Client: The target is endoribonuclease YbeY.

Target sequence: MITVEADISDLWPEQSNWEALAQTACQQAVSVSASDFLLAKDYETEISVCFSDNDTVHALNKTWRDKDRPTNVLSFPMMEAEELAEIKNRVGSECLLGDIILAFDVAKKEALEKGISLENHVTHLITHGTLHLLGYDHILDNEAEIMEDLERKALAQLDIPDPYSDHETGKEGLDG

Starting minibinder sequence: GMRELNRLRDIVRQYLGAPAVDFKAKRLLRRYERLAALDPGSAEFAEELRRFRRRVQGLIKFQNEWLRRQQ

The two are predicted to dock like this:
Amino acid sequence: MITVEADISDLWPEQSNWEALAQTACQQAVSVSASDFLLAKDYETEISVCFSDNDTVHALNKTWRDKDRPTNVLSFPMMEAEELAEIKNRVGSECLLGDIILAFDVAKKEALEKGISLENHVTHLITHGTLHLLGYDHILDNEAEIMEDLERKALAQLDIPDPYSDHETGKEGLDG
Amino acid sequence: GMRELNRLRDIVRQYLGAPAVDFKAKRLLRRYERLAALDPGSAEFAEELRRFRRRVQGLIKFQNEWLRRQQ
């Protein structure tokens, strides 16, 4: 069972239920992944989602990635692939997958530029971040194709249009 | 119980201002405040304390990994 702990900055519009959105996005990302066993009630899995600001994310991007620039989302995995394989065989296992941190102003700007709702864009960003917590990456082209396909599947089940419909496979616009 | 919770809080406070994990430490201290307001004898307190302990262990693991990368 996936439990999302959301920490929501005052910057994020109160009209949206960001905690429920994050819960849905994380569960859907897990459901399409190789780690879908984590959805079973026999497991207890926690994901932290921080709805944050540009300055916090920028500082973390510099500290952890040595990139002195803002970005839309960062993910901090707590579990290695070998650890996930071990807990699959241990019913009643508890795990902390890690943290997902969103930059409000970057996400809002990107949603406006793409002509999509902030909610749909943020759902995609959290889906992307959750796949990173599960060990997916997009450094190599074949990795990016796999990860993008999973994102499309997760979003399609939520009736969210394909975010890559007019692009080649790649990493453009998402960090993680 | 409450004594363990307060020991964990004191551990978290040592990480305030550490660039790699300050954001985690601040979130954990906000979570501490909510947990400290629960009835210590409740099942909810026991469950939330277990989750808090796991998060504190994660904080320590993250900071240690970051320090290792700085070598």

Consultant: All structures and outcomes here are computed predictions about the binding interface, not measurements.

Client: The first candidate is P19->Y, at a binder loop proline that only grazes target L60 and T63. Is it predicted to outperform the starting design at binding?

Consultant: No, it is predicted to underperform, so the start remains the running best. The tyrosine merely brushes target T63, although binder K61 gains contact with target M78. The contacts don't explain the loss; perhaps the loop accommodates a bulky ring poorly.

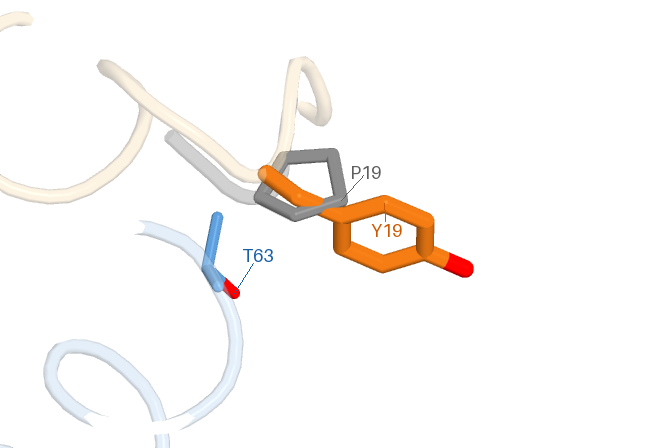
P19->Y beside target T63, with the old side chain gray, the new one orange and target residues blue. Here and below, any dashes link polar atoms that lie close in one sampled model; a bond that most other predictions lack is treated as absent in the text.

Client: Binder R51, in helix 3, forms a salt bridge with target E44. Does R51->K weaken predicted binding?

Consultant: No, modelled binding looks unaffected, and R51 stays. The lysine makes only glancing contact with target T3, E44 and E46, which suggests that this particular bridge contributes little.

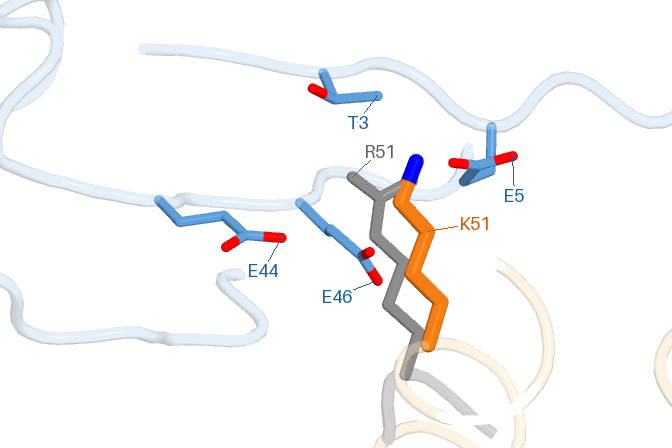
R51->K with target T3, E5, E44 and E46.

Client: In helix 2, binder R27 hydrogen-bonds to target S48 and the backbone of E5, and rests against D7 and C50. Describe the change in predicted affinity from R27->F.

Consultant: Predicted affinity rises sharply, and this becomes the running best. The phenylalanine lies against target E5, D7 and S48. Elsewhere, binder R51 meets target E46 and binder K61 meets target M78, while binder E48 comes near the like-charged target E5. This strand surface probably suits a flat, nonpolar ring better than a charged group that is costly to take out of water.

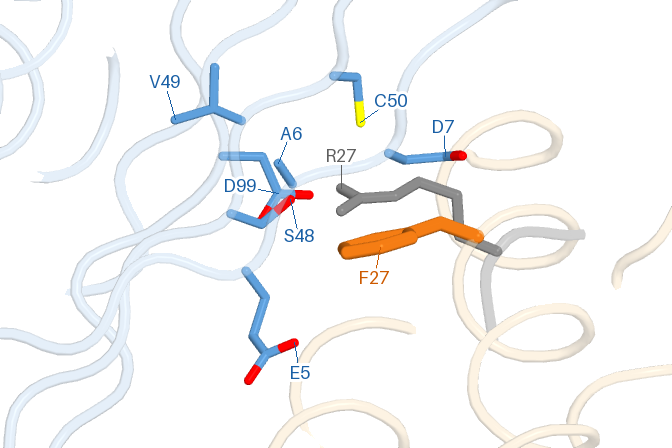
R27->F with target E5, A6, D7, S48, V49, C50 and D99.

Client: Binder F62, in helix 3, sits against target W64, F76 and M78. Is the F62->M variant expected to bind better than the running best?

Consultant: Yes, it is predicted to do far better, and it is carried forward. The methionine keeps target W64 and F76 but leaves M78. Binder K24, F27 and R55 gain packing against target D99, C50 and E5 respectively, while binder R31 and R55 lose theirs against target E5 and L96. A flexible side chain may let the whole binder settle more comfortably, though the contacts alone don't account for so large a gain.

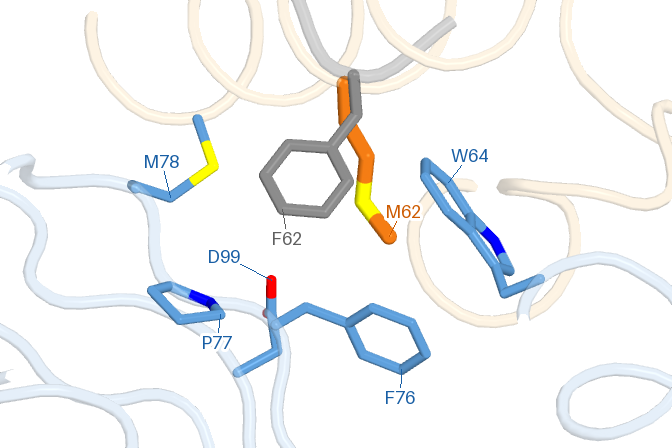
F62->M with target W64, F76, P77, M78 and D99.

Client: Binder E47, in helix 3, lies near another negative charge, target E44. Does E47->N weaken binding in the model?

Consultant: No, predicted binding is much the same, so E47 stays. The asparagine has no lasting target contact. Binder R31 and R55 recover their lost packing, while binder F27 slips off target C50. Any repulsion from the glutamate appears to cost little.

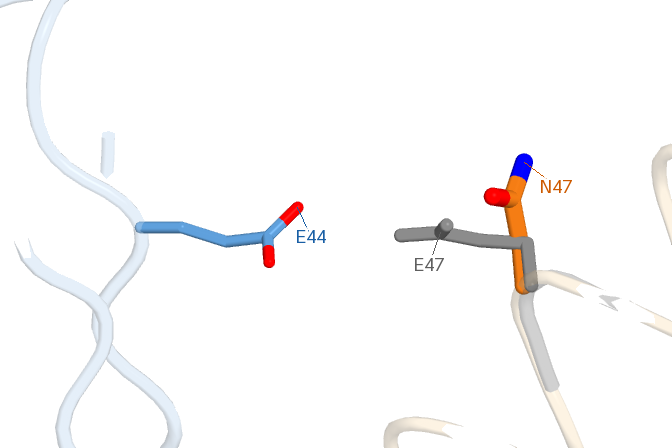
E47->N with target E44.

Client: Binder R30, in helix 2, makes a salt bridge to target D7. What happens to predicted affinity with R30->K?

Consultant: Predicted affinity holds steady, and the running best is unchanged. The lysine keeps the bridge and also leans on target D7. Again, binder R31 and R55 regain packing as F27 loses target C50. Either positive side chain seems to serve here.

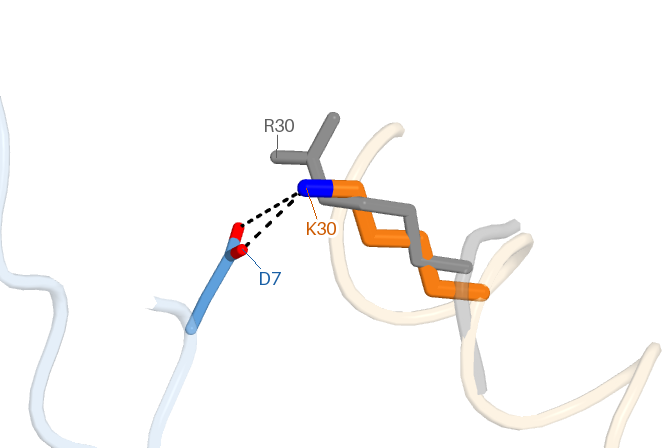
R30->K with target D7.

Client: Binder R55, in helix 3, rests on target E5 and forms a salt bridge with target E46. Does the R55->A variant outperform the running best in predicted binding?

Consultant: Yes, it is predicted to outperform, so A55 joins F27 and M62. The alanine hardly reaches target E46 and L96, but its neighbours rearrange. Binder R31 gains packing on target E5 and a bridge to E46, and binder R34 bridges to target E5. Binder R51 loses its packing on target E46, and binder R54 its bridge to it. The likely reading is that too many arginines crowd these acids, and removing one lets others pair better.

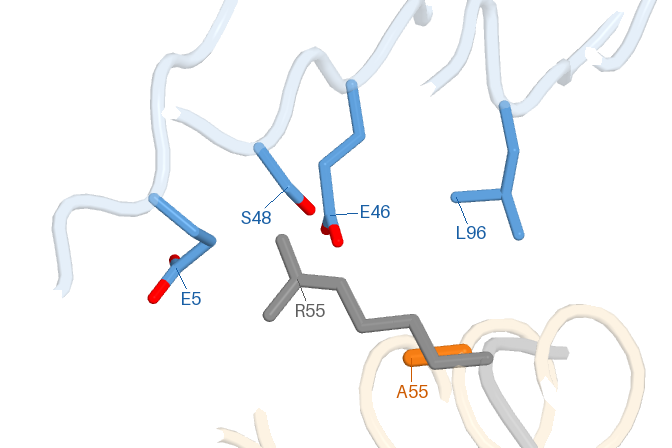
R55->A with target E5, E46, S48 and L96.

Client: Further along helix 3, binder W66 lies against target T63 and W64. Is W66->I expected to weaken binding?

Consultant: No, binding looks unaffected in the prediction, and W66 is retained. The isoleucine touches the same residues, and binder M62 picks up target M78. A smaller hydrophobic side chain apparently covers this spot adequately.

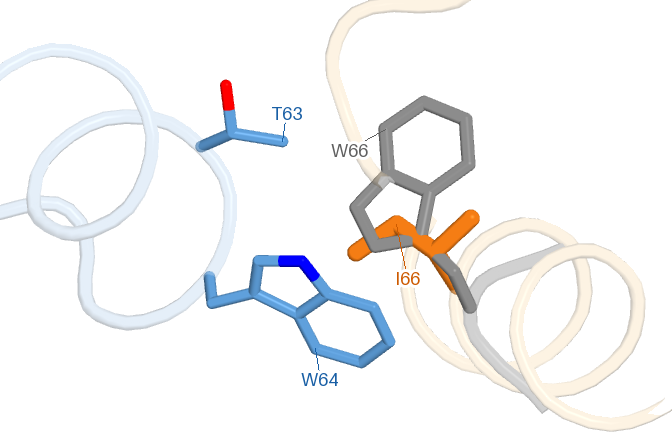
W66->I with target T63 and W64.

Client: Binder R54, in helix 3, bridges to target E94 and rests against L96. Describe how predicted affinity responds to R54->K.

Consultant: Predicted affinity stays level, so the replacement is not kept. The lysine lies along target E94, C95 and L96 without the salt bridge, suggesting that the bridge is dispensable.

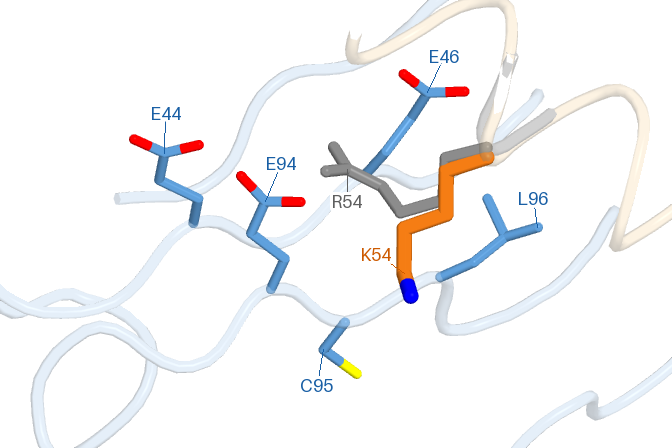
R54->K with target E44, E46, E94, C95 and L96.

Client: Binder R31, in helix 2, presses against target E5 and forms salt bridges with both E5 and E46. Is the R31->Y variant predicted to bind better than the running best?

Consultant: No, it is predicted to bind worse, and R31 stays. The tyrosine still touches target E5 but makes neither bridge, and binder F27 loses target A6. Binder R51 and R54 gain bridges to target E44 and E46 respectively, apparently without making up the difference. This position probably needs a positive charge between the two acids.

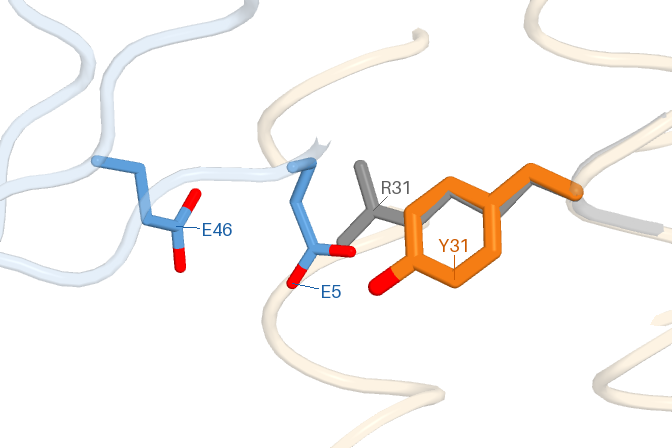
R31->Y with target E5 and E46.

Client: Binder R50, in helix 3, pairs with the charges of target E44 and E94. Does R50->M weaken computed binding?

Consultant: No, computed binding is about the same, and the running best stands. The methionine makes no stable target contact, while binder M62 gains target M78 and binder R51 loses target T3. These bridges may be exposed enough to water that they add little.

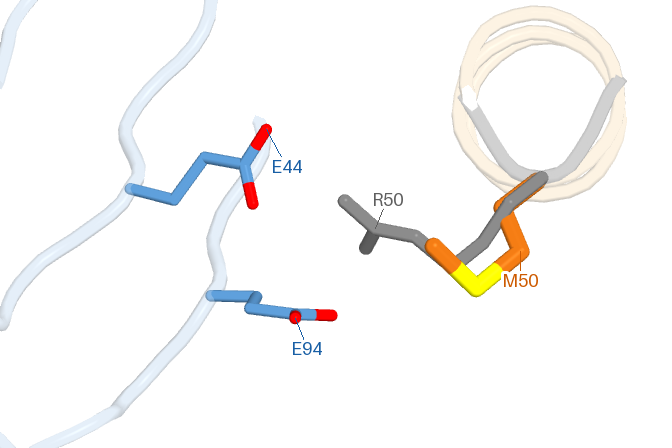
R50->M with target E44 and E94.

Client: Back in the loop, binder P19 lightly touches target L60 and T63. How does predicted affinity change with P19->E?

Consultant: Predicted affinity holds, and the proline remains. The glutamate settles against target T63 with no evident benefit. Proline itself therefore seems unnecessary, and the tyrosine's trouble more likely comes from its ring.

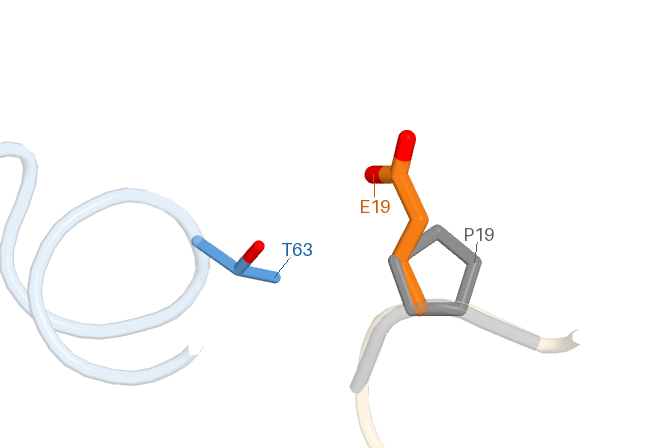
P19->E with target T63.

Client: Binder M2, in helix 1, has no persistent contact with the target. Does the M2->R variant outperform the running best in modelled binding?

Consultant: No, they are predicted to perform alike, so M2 stays. The arginine finds no partner either, presumably because it is too far from the target.

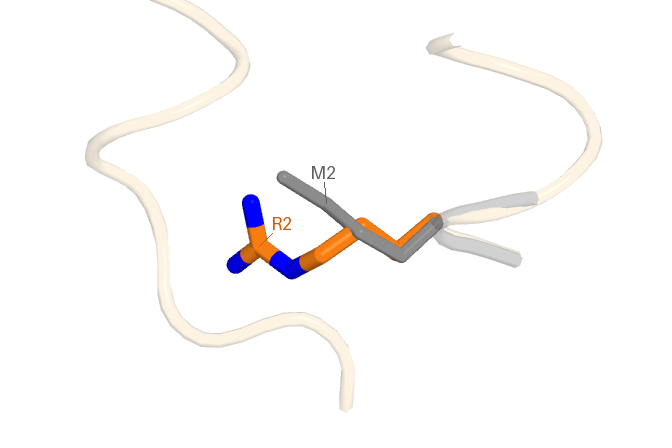
M2->R, with no target residue close enough to be drawn.

Client: Binder R54 still has its helix 3 contacts, bridging to target E94 and touching L96. Is R54->N predicted to weaken binding?

Consultant: No, predicted binding looks unchanged, and R54 is kept. The asparagine hydrogen-bonds to target E94. Together with the lysine result, this suggests that the position requires neither length nor charge.

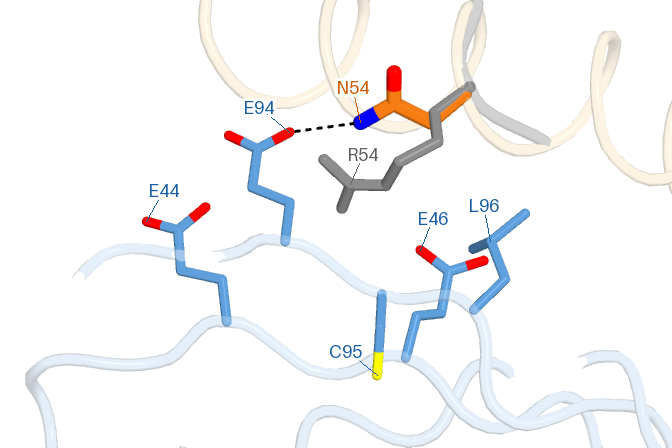
R54->N with target E44, E46, E94, C95 and L96.

Client: With A55 now in the binder, R30 in helix 2 still bridges to target D7. Describe the change in predicted affinity from R30->K in this setting.

Consultant: Predicted affinity again holds steady, and R30 stays. The lysine preserves the bridge, while binder F27 loses contact with target S48. The two positive residues seem interchangeable in both settings.

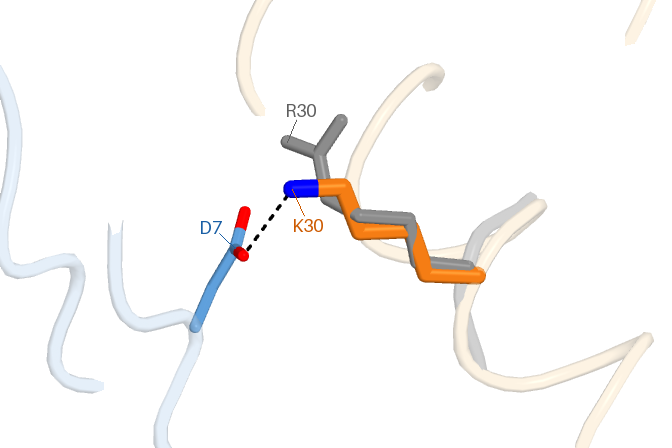
R30->K with target D7.

Client: Which candidate is best overall?

Consultant: The one carrying R27->F/R55->A/F62->M. It is predicted to bind far better than the start, and its interface is modelled with confidence.

Its sequence is: GMRELNRLRDIVRQYLGAPAVDFKAKFLLRRYERLAALDPGSAEFAEELRRFRRAVQGLIKMQNEWLRRQQ

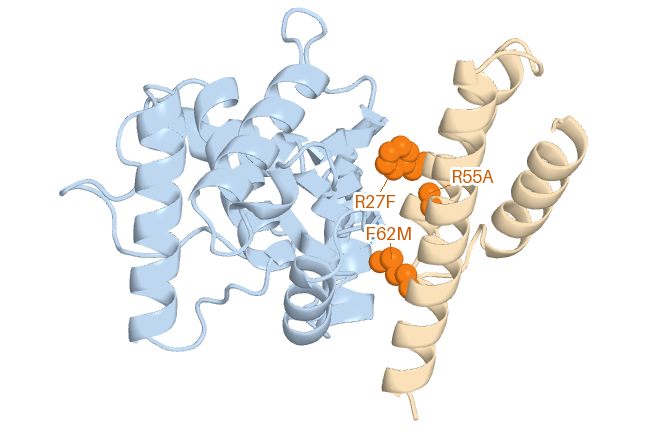
The whole final complex, with the target pale blue, the binder pale orange and the side chains of R27->F/R55->A/F62->M as orange spheres.

Client: What does this target want from a binder?

Consultant: The predictions favor a nonpolar centre bordered by well-placed positive charges. At binder position 27, they prefer an aromatic ring to arginine for covering target E5, A6, D7, S48 and C50. At 62, they prefer flexible methionine to phenylalanine against target W64 and F76, while 66 accepts either tryptophan or isoleucine. Binder F23 also lies against target L60, F76 and I101, binder A20 makes a backbone hydrogen bond to target W64, and binder K24 pairs with target D99, though no candidate tests those three.

Around the target's acids, the predictions favor arginine at binder position 31, reaching target E5 and E46, with a small residue at 55 that probably leaves it room. Arginine or lysine at 30 can pair with target D7. Binder positions 47, 50, 51 and 54 tolerate the individual replacements tried, so a modelled salt bridge is not necessarily an important one. What the predictions advise against is tyrosine at binder position 19 or 31, a rigid ring at 62, and arginine at 27 or 55, even with target acids close by.